Biochemist: The target is Csa5, a type I-A CRISPR-associated protein from Thermoproteota, with this sequence: MQSTGERGGAPRLYYISCILSYFAENRQYGVLDRVANALGPDQAIAALYDALRSYRSNCVKPPEEFNAMKPEEKRLCMACGKDPHELVSKAKYEVEELSKLLLDPARIEEALRLARVAALYALTYTGAGPRSKQGEG

The starting design is a 69-residue minibinder: MSEEEKRTVYFEWKGKKFRIKNKKSLAEFNSWAINELIKFREKGEKKSEEGLKLLDEILKALDEYERKQ

Predicted starting complex, target first:
């Protein structure tokens, strides 16, 4: 299991963790709670897919709709400083790969642990990045 | 020492103590952990040295519990 991002690099489920941080920044902690306190790996993965779908609905929009969003909303959608389309694509891959662990009896509990770690990490390390403070601002 | 005792992980943080010995106590620990990290975040203290240490200690306890099962 990845214990910290500093010692082992980014967490294994980095992109979904970025998406979860979007919900933390919006104070929708229930999304993270459903992942971290899931009773089993199937429920954790379902919660991750629900979070992914909800983030996509909020942040991946046709250009005219995205440009009409308030600047703060656009900033929050740039979780980990990443483009929302990239986040959804890469996070979907992470969750799909996690789902494959359910097919291996020896790794089923690993899937649950990895999902929990992603949620806990999202509360602490990830989120919309502030803009640089190097200028007059 | 009983088999349950050998599988038990003890966790302590600022006076709060947990004996993580089964799925129920693990769920109670997880619930406390997420709420505690939320408290750090709400105080504007995410990524604080203390908040990062708490996260690290939580992750160590979860890893140890899995290894003992």
């Amino acid at each position: 299991m990845q214990s910290t991002g500093e010692r082992g690099g980014a967490p294994r489920l980095y992109y979904i963790s970025c998406i979860l941080s979007y919900f933390a920044e919006n104070r929708q902690y229930g999304v993270l709670d459903r992942v971290a306190n899931a009773l089993g790996p199937d429920q954790a993965i379902a919660a991750l897919y629900d979070a992914l779908r909800s983030y996509r609905s909020n942040c991946v929009k046709p250009p005219e709709e995205f440009n009409a969003m308030k600047p703060e909303e656009k900033r929050l959608c740039m979780a980990c400083g990443k483009d929302p389309h990239e986040l959804v694509s890469k996070a979907k891959y992470e969750v799909e790969e996690l789902s494959k662990l359910l097919l291996d009896p020896a790794r089923i509990e690993e899937a649950l642990r990895l999902a929990r770690v992603a949620a806990l990490y999202a509360l602490t390390y990830t989120g919309a990045g502030p803009r640089s403070k190097q200028g007059e601002g | 020492m009983s088999e349950e005792e050998k599988r038990t992980v003890y966790f302590e943080w600022k006076g709060k103590k947990f004996r993580i010995k089964n799925k129920k106590s693990l769920a109670e620990f997880n619930s406390w952990a997420i709420n505690e990290l939320i408290k750090f975040r709400e105080k504007g203290e995410k990524k604080s040295e203390e908040g990062l240490k708490l996260l690290d200690e939580i992750l160590k306890a979860l890893d140890e519990y899995e290894r003992k099962q």

Where does it sit on the target?

Structural biologist: On a mostly helical surface. The binder's second helix lies against target residues Y29, A36, L120 and L123, with salt bridges to E25 and R27. Its third helix runs along the target's R113, V117, L120, Y121 and T124. All structures and effects on binding here are computed, not measured. Each candidate is built on the best design so far, the template, and compared with it.

Biochemist: What does N to W at position 30 do?

Structural biologist: Predicted affinity is lower. In the binder's second helix, N30 only grazes the target's A36, N37 and R116. Tryptophan rests against target R116 and L120, but binder L52 loses target T124, so the added bulk may disturb the fit elsewhere.

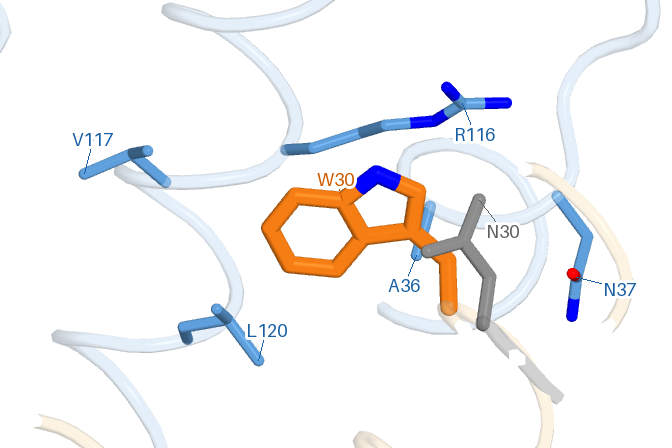
N to W at position 30, with the old side chain gray, the new one orange and target residues including R116 and L120 blue. The close-ups each come from a single predicted structure, whose polar contacts are dashed; the text goes by what most predictions agree on, which may be fewer bonds.

Biochemist: And R to F at position 41?

Structural biologist: Computed binding goes down sharply. R41, also in the binder's second helix, lies against target A24, Y29 and L123, forms a salt bridge with E25 and hydrogen-bonds to the L123 backbone. With phenylalanine there is no reliable placement, perhaps because this pocket needs a side chain that can hydrogen-bond.

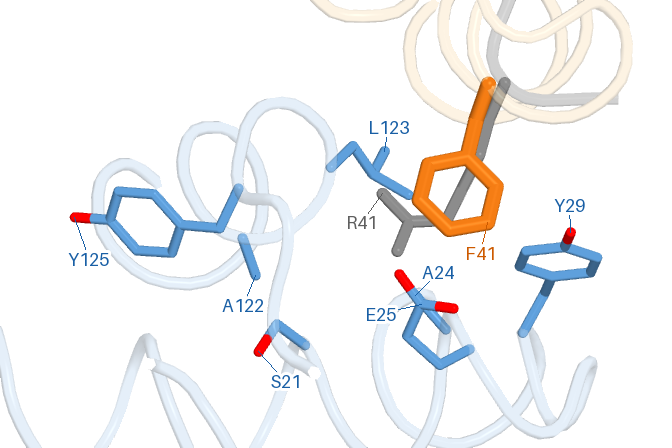
R to F at position 41, near target A24, E25, Y29 and L123.

Biochemist: What about L to M at position 37?

Structural biologist: This replacement is predicted to stabilize the complex, and it enters the template. From the second helix, leucine touches target L120 and L123, while methionine keeps only L123. Elsewhere, binder N30 settles against target R116, and binder E66 reaches target E110, hydrogen-bonding to its backbone. The flexible, unbranched methionine may let the helices seat better.

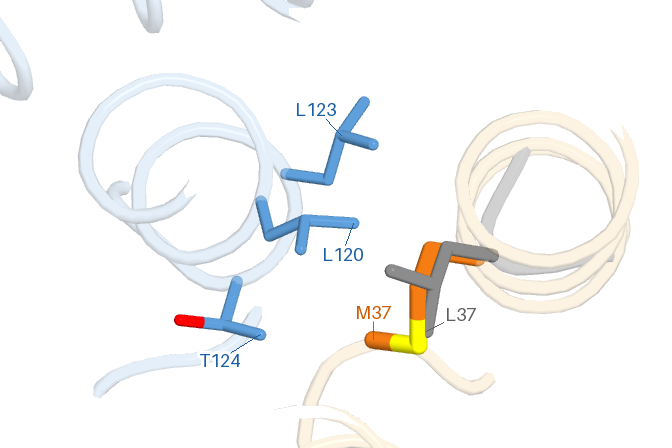
L to M at position 37, beside target L120, L123 and T124.

Biochemist: Suppose R to Y at position 41 comes with L to N at position 59.

Structural biologist: That candidate is expected to be a weaker binder. Tyrosine hydrogen-bonds to target E25, but gives up the salt bridge and the bonds to the target backbone at L123 and Y125. In the binder's third helix, N59 keeps target V117 and loses Y121. Either replacement could be responsible.

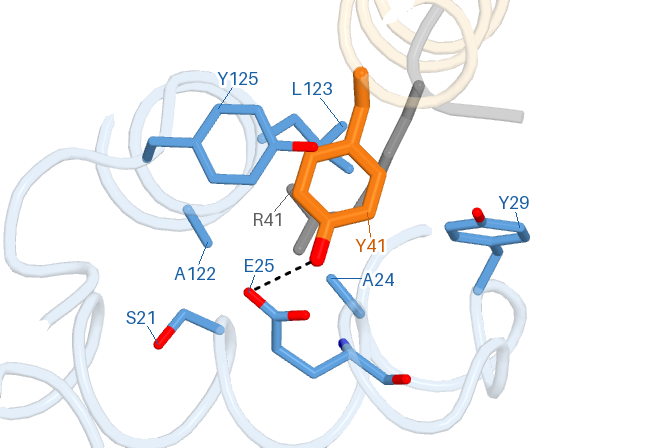
R to Y at position 41, among target A24, E25, Y29 and L123.

Biochemist: How does L to M at position 59 fare?

Structural biologist: Computed binding goes down. Methionine touches target V117 and Y121 just as leucine does, and binder I34 even gains target L120, so the contacts don't explain the drop.

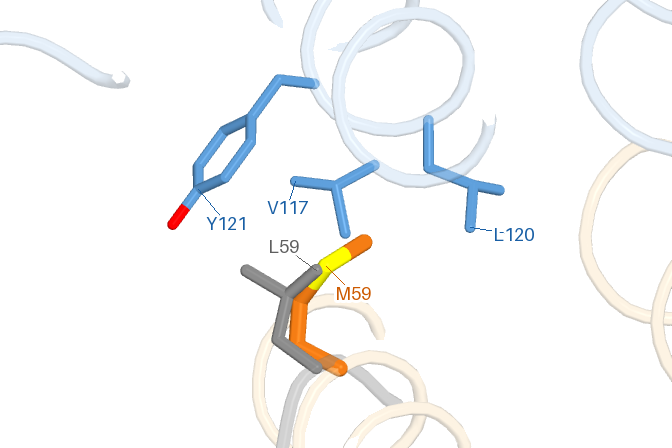
L to M at position 59, with target V117, L120 and Y121.

Biochemist: What happens with A to K at position 33?

Structural biologist: It is predicted to destabilize the complex greatly. The small alanine in the second helix scarcely reaches target L120. Lysine leans on that residue and hydrogen-bonds to target N37, but binder E66 loses its contact with target E110 and its packing against R113. A long side chain here may shift the binder at the expense of its third helix.

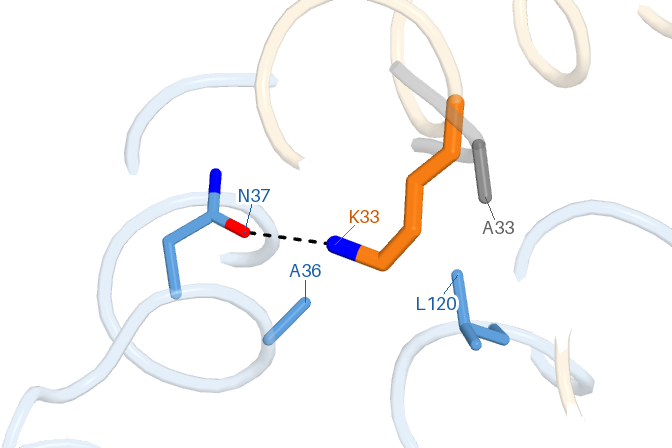
A to K at position 33, near target A36, N37 and L120.

Biochemist: And S to N at position 31 together with M to L at position 37?

Structural biologist: Predicted affinity is lower. Either residue at position 31, in the second helix, merely brushes target N37. Leucine regains target L120, and binder K47 and L55 pick up target T126 and T124 respectively, but binder E66 lets go of target E110. This agrees with the earlier preference for methionine, though position 31 may contribute.

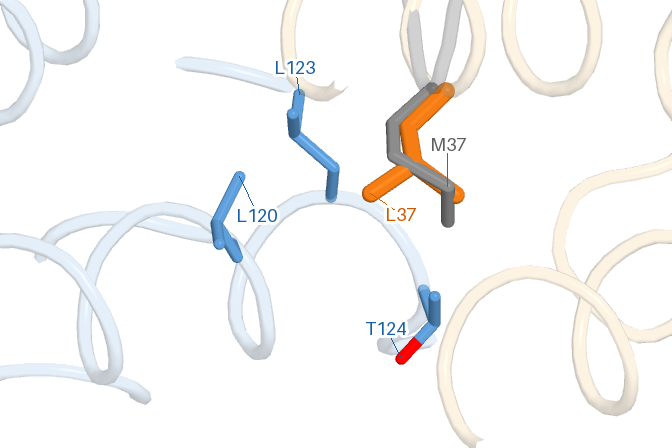
M to L at position 37, beside target L120, L123 and T124.

Biochemist: What does R to V at position 41 give?

Structural biologist: A candidate expected to be a much weaker binder. No dependable bound arrangement emerges. Valine is short and nonpolar, so it presumably has no substitute for arginine's bonds to target E25 and the nearby backbone.

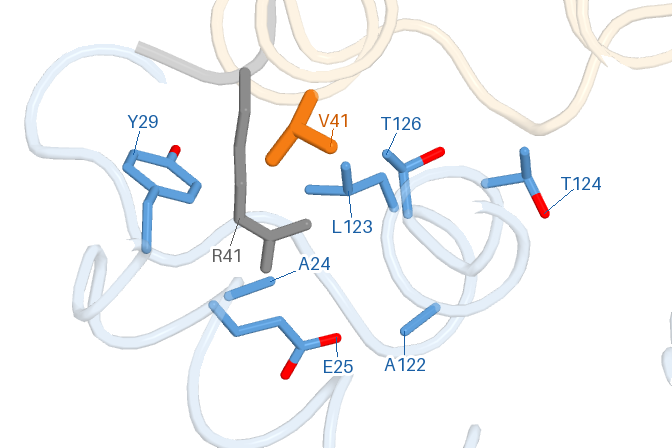
R to V at position 41, with target A24, E25, Y29 and L123.

Biochemist: And R to I at position 41?

Structural biologist: Predicted affinity is far lower, and the binder's placement is again uncertain. Isoleucine is a little larger than valine but equally unable to hydrogen-bond through its side chain, which suggests that hydrophobic bulk alone cannot replace arginine.

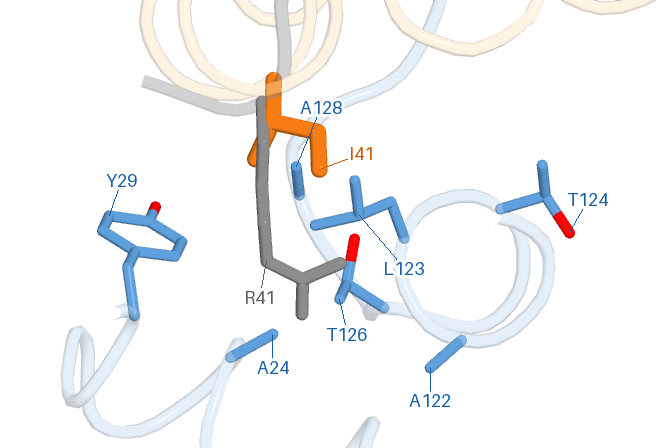
R to I at position 41, near target A24, Y29 and L123.

Biochemist: How about M to V at position 37?

Structural biologist: Computed binding goes down steeply. Methionine rests on target L123, whereas the valine model is too uncertain to assign contacts. Valine may be too short to reach, and its branching next to the backbone generally suits a helix less well.

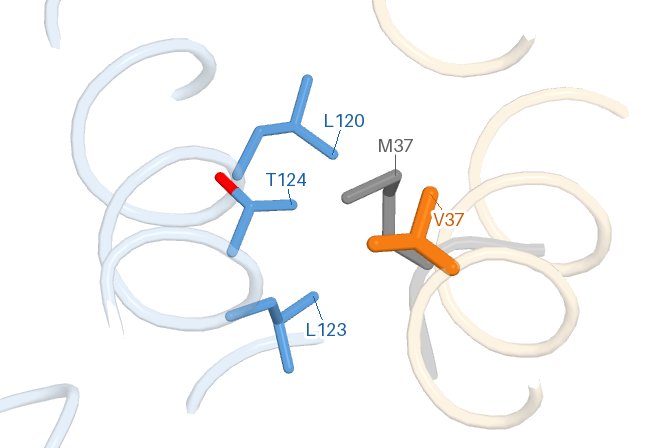
M to V at position 37, with target L120, L123 and T124.

Biochemist: What comes of R to Q at position 41?

Structural biologist: It is predicted to destabilize the complex. Glutamine lies against target Y29 and L123 and hydrogen-bonds to the backbone of A24, but arginine's polar links are gone, as is the bond from binder E66 to target E110. Like tyrosine, it keeps a defined placement, which supports the idea that a polar group matters here.

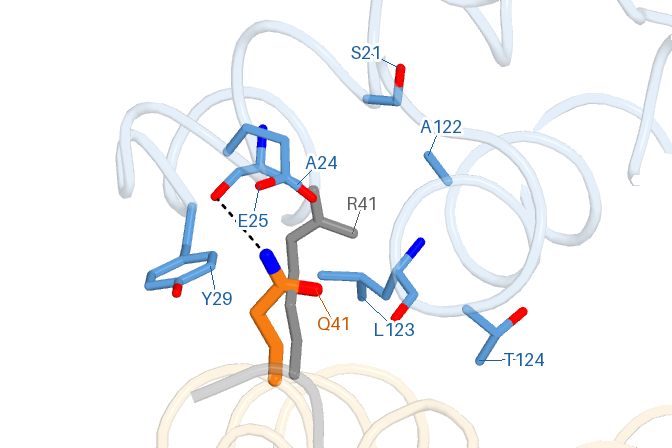
R to Q at position 41, among target A24, E25, Y29 and L123.

Biochemist: Take N to Y at position 30 with L to R at position 59.

Structural biologist: The pair is expected to make a weaker binder. Tyrosine touches target R116 and L120 but lacks asparagine's hydrogen bond to R116. Arginine leaves the target's V117 and Y121 and finds no lasting partner, while binder E66 loses its bond to target E110. A charge beside that nonpolar patch seems unfavorable, but the two effects can't be separated.

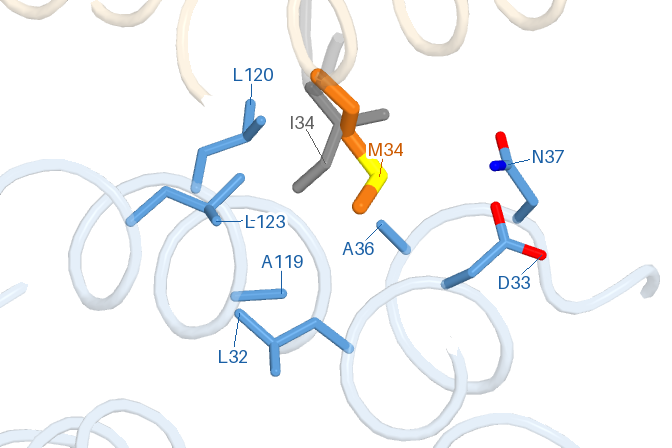
N to Y at position 30, near target R116 and L120.

Biochemist: What about I to M at position 34 with L to N at position 55?

Structural biologist: Predicted affinity is much lower. In the second helix, methionine extends isoleucine's contact with target L123 to L32, A36 and L120. In the third, asparagine abandons target L120 and Y121 for T124. Losing that hydrophobic cover could outweigh the gains, though neither replacement is isolated here.

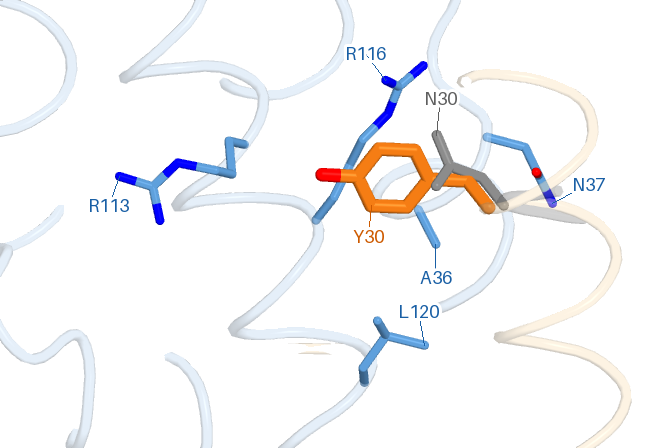
I to M at position 34, beside target L32, A36, L120 and L123.

Biochemist: And K to N at position 47 with G to I at position 51?

Structural biologist: Computed binding goes up, and both join the template. Neither old residue holds a steady contact there. Now N47, in a binder loop, meets target T126, and I51, in the third helix, covers target T124. Binder M37 also gains target L120, although binder E66 loses target E110. The pair appears to use previously uncovered surface, and neither can be credited alone.

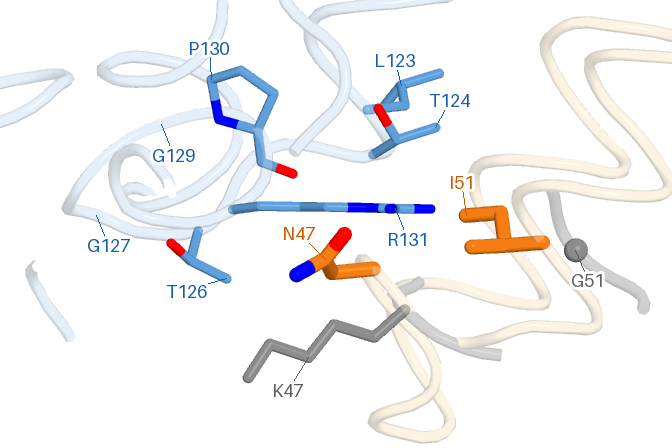
K to N at position 47 and G to I at position 51, with target T124 and T126.

Biochemist: What does L to V at position 55 do?

Structural biologist: It is predicted to destabilize the complex. Leucine spans target L120, Y121 and T124, while valine misses Y121, and binder E66 stops packing against target R113. Reach seems to matter here as well as nonpolar character.

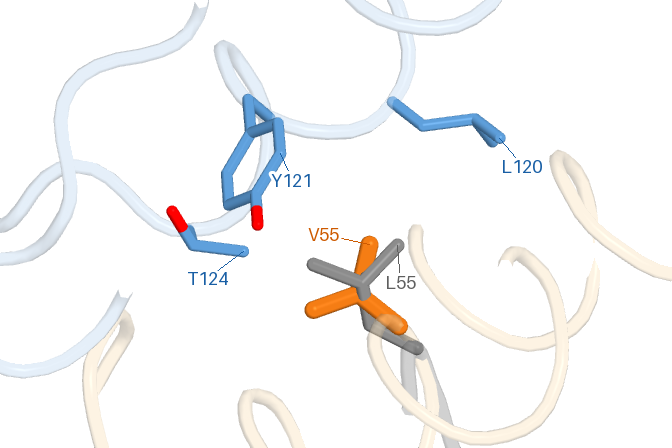
L to V at position 55, near target L120, Y121 and T124.

Biochemist: How does R to H at position 41 fare?

Structural biologist: Predicted affinity is higher, making this candidate the template. Histidine nestles among target A24, E25, Y29 and L123 and hydrogen-bonds to Y29. Arginine's salt bridge and backbone bonds disappear, and other losses include the bridge from binder E42 to target R27. In exchange, binder I34 gains target A119, and binder K46 lies against target E25 and T124. A compact polar ring may fit this pocket better than the larger tyrosine or the flexible glutamine.

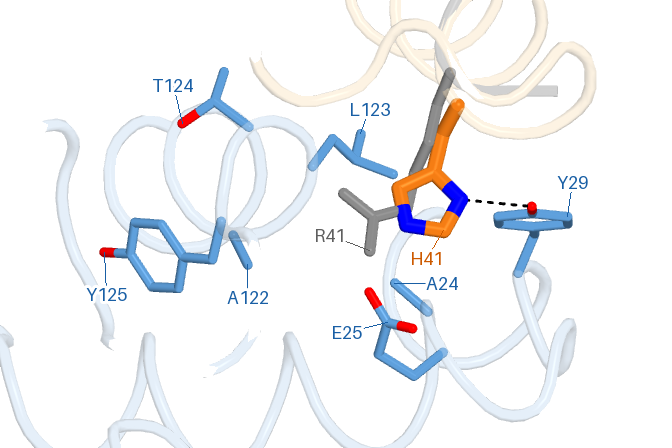
R to H at position 41, among target A24, E25, Y29 and L123.

Biochemist: Which design is best overall?

Structural biologist: The one carrying M37, H41, N47 and I51, whose predicted affinity is far higher than the starting design's: MSEEEKRTVYFEWKGKKFRIKNKKSLAEFNSWAINEMIKFHEKGEKNSEEILKLLDEILKALDEYERKQ

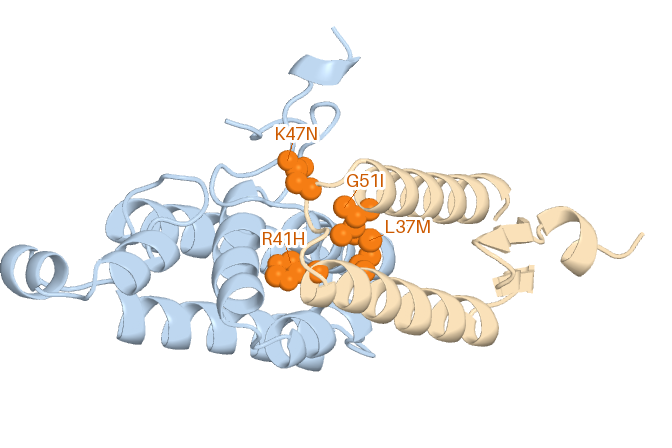
The whole final complex, with the target pale blue, the binder pale orange and side chains that differ from the start as orange spheres.

Biochemist: So what does this target want from a binder?

Structural biologist: The predictions favor a hydrophobic face, with binder I34, M37 and I38 around target L123, binder I51 and L52 on target T124, and leucines at positions 55 and 59 covering target V117, L120 and Y121. Position 41 does best with histidine, which both packs and hydrogen-bonds. The rim is polar: binder N30 and N47 meet target R116 and T126, while binder K46 and E66 form salt bridges with target E25 and R113.

They disfavor purely nonpolar side chains at position 41, valine at 37 or 55, lysine at 33, tryptophan at 30 and even methionine at 59. A new local contact is worth having only if the interface as a whole fits better.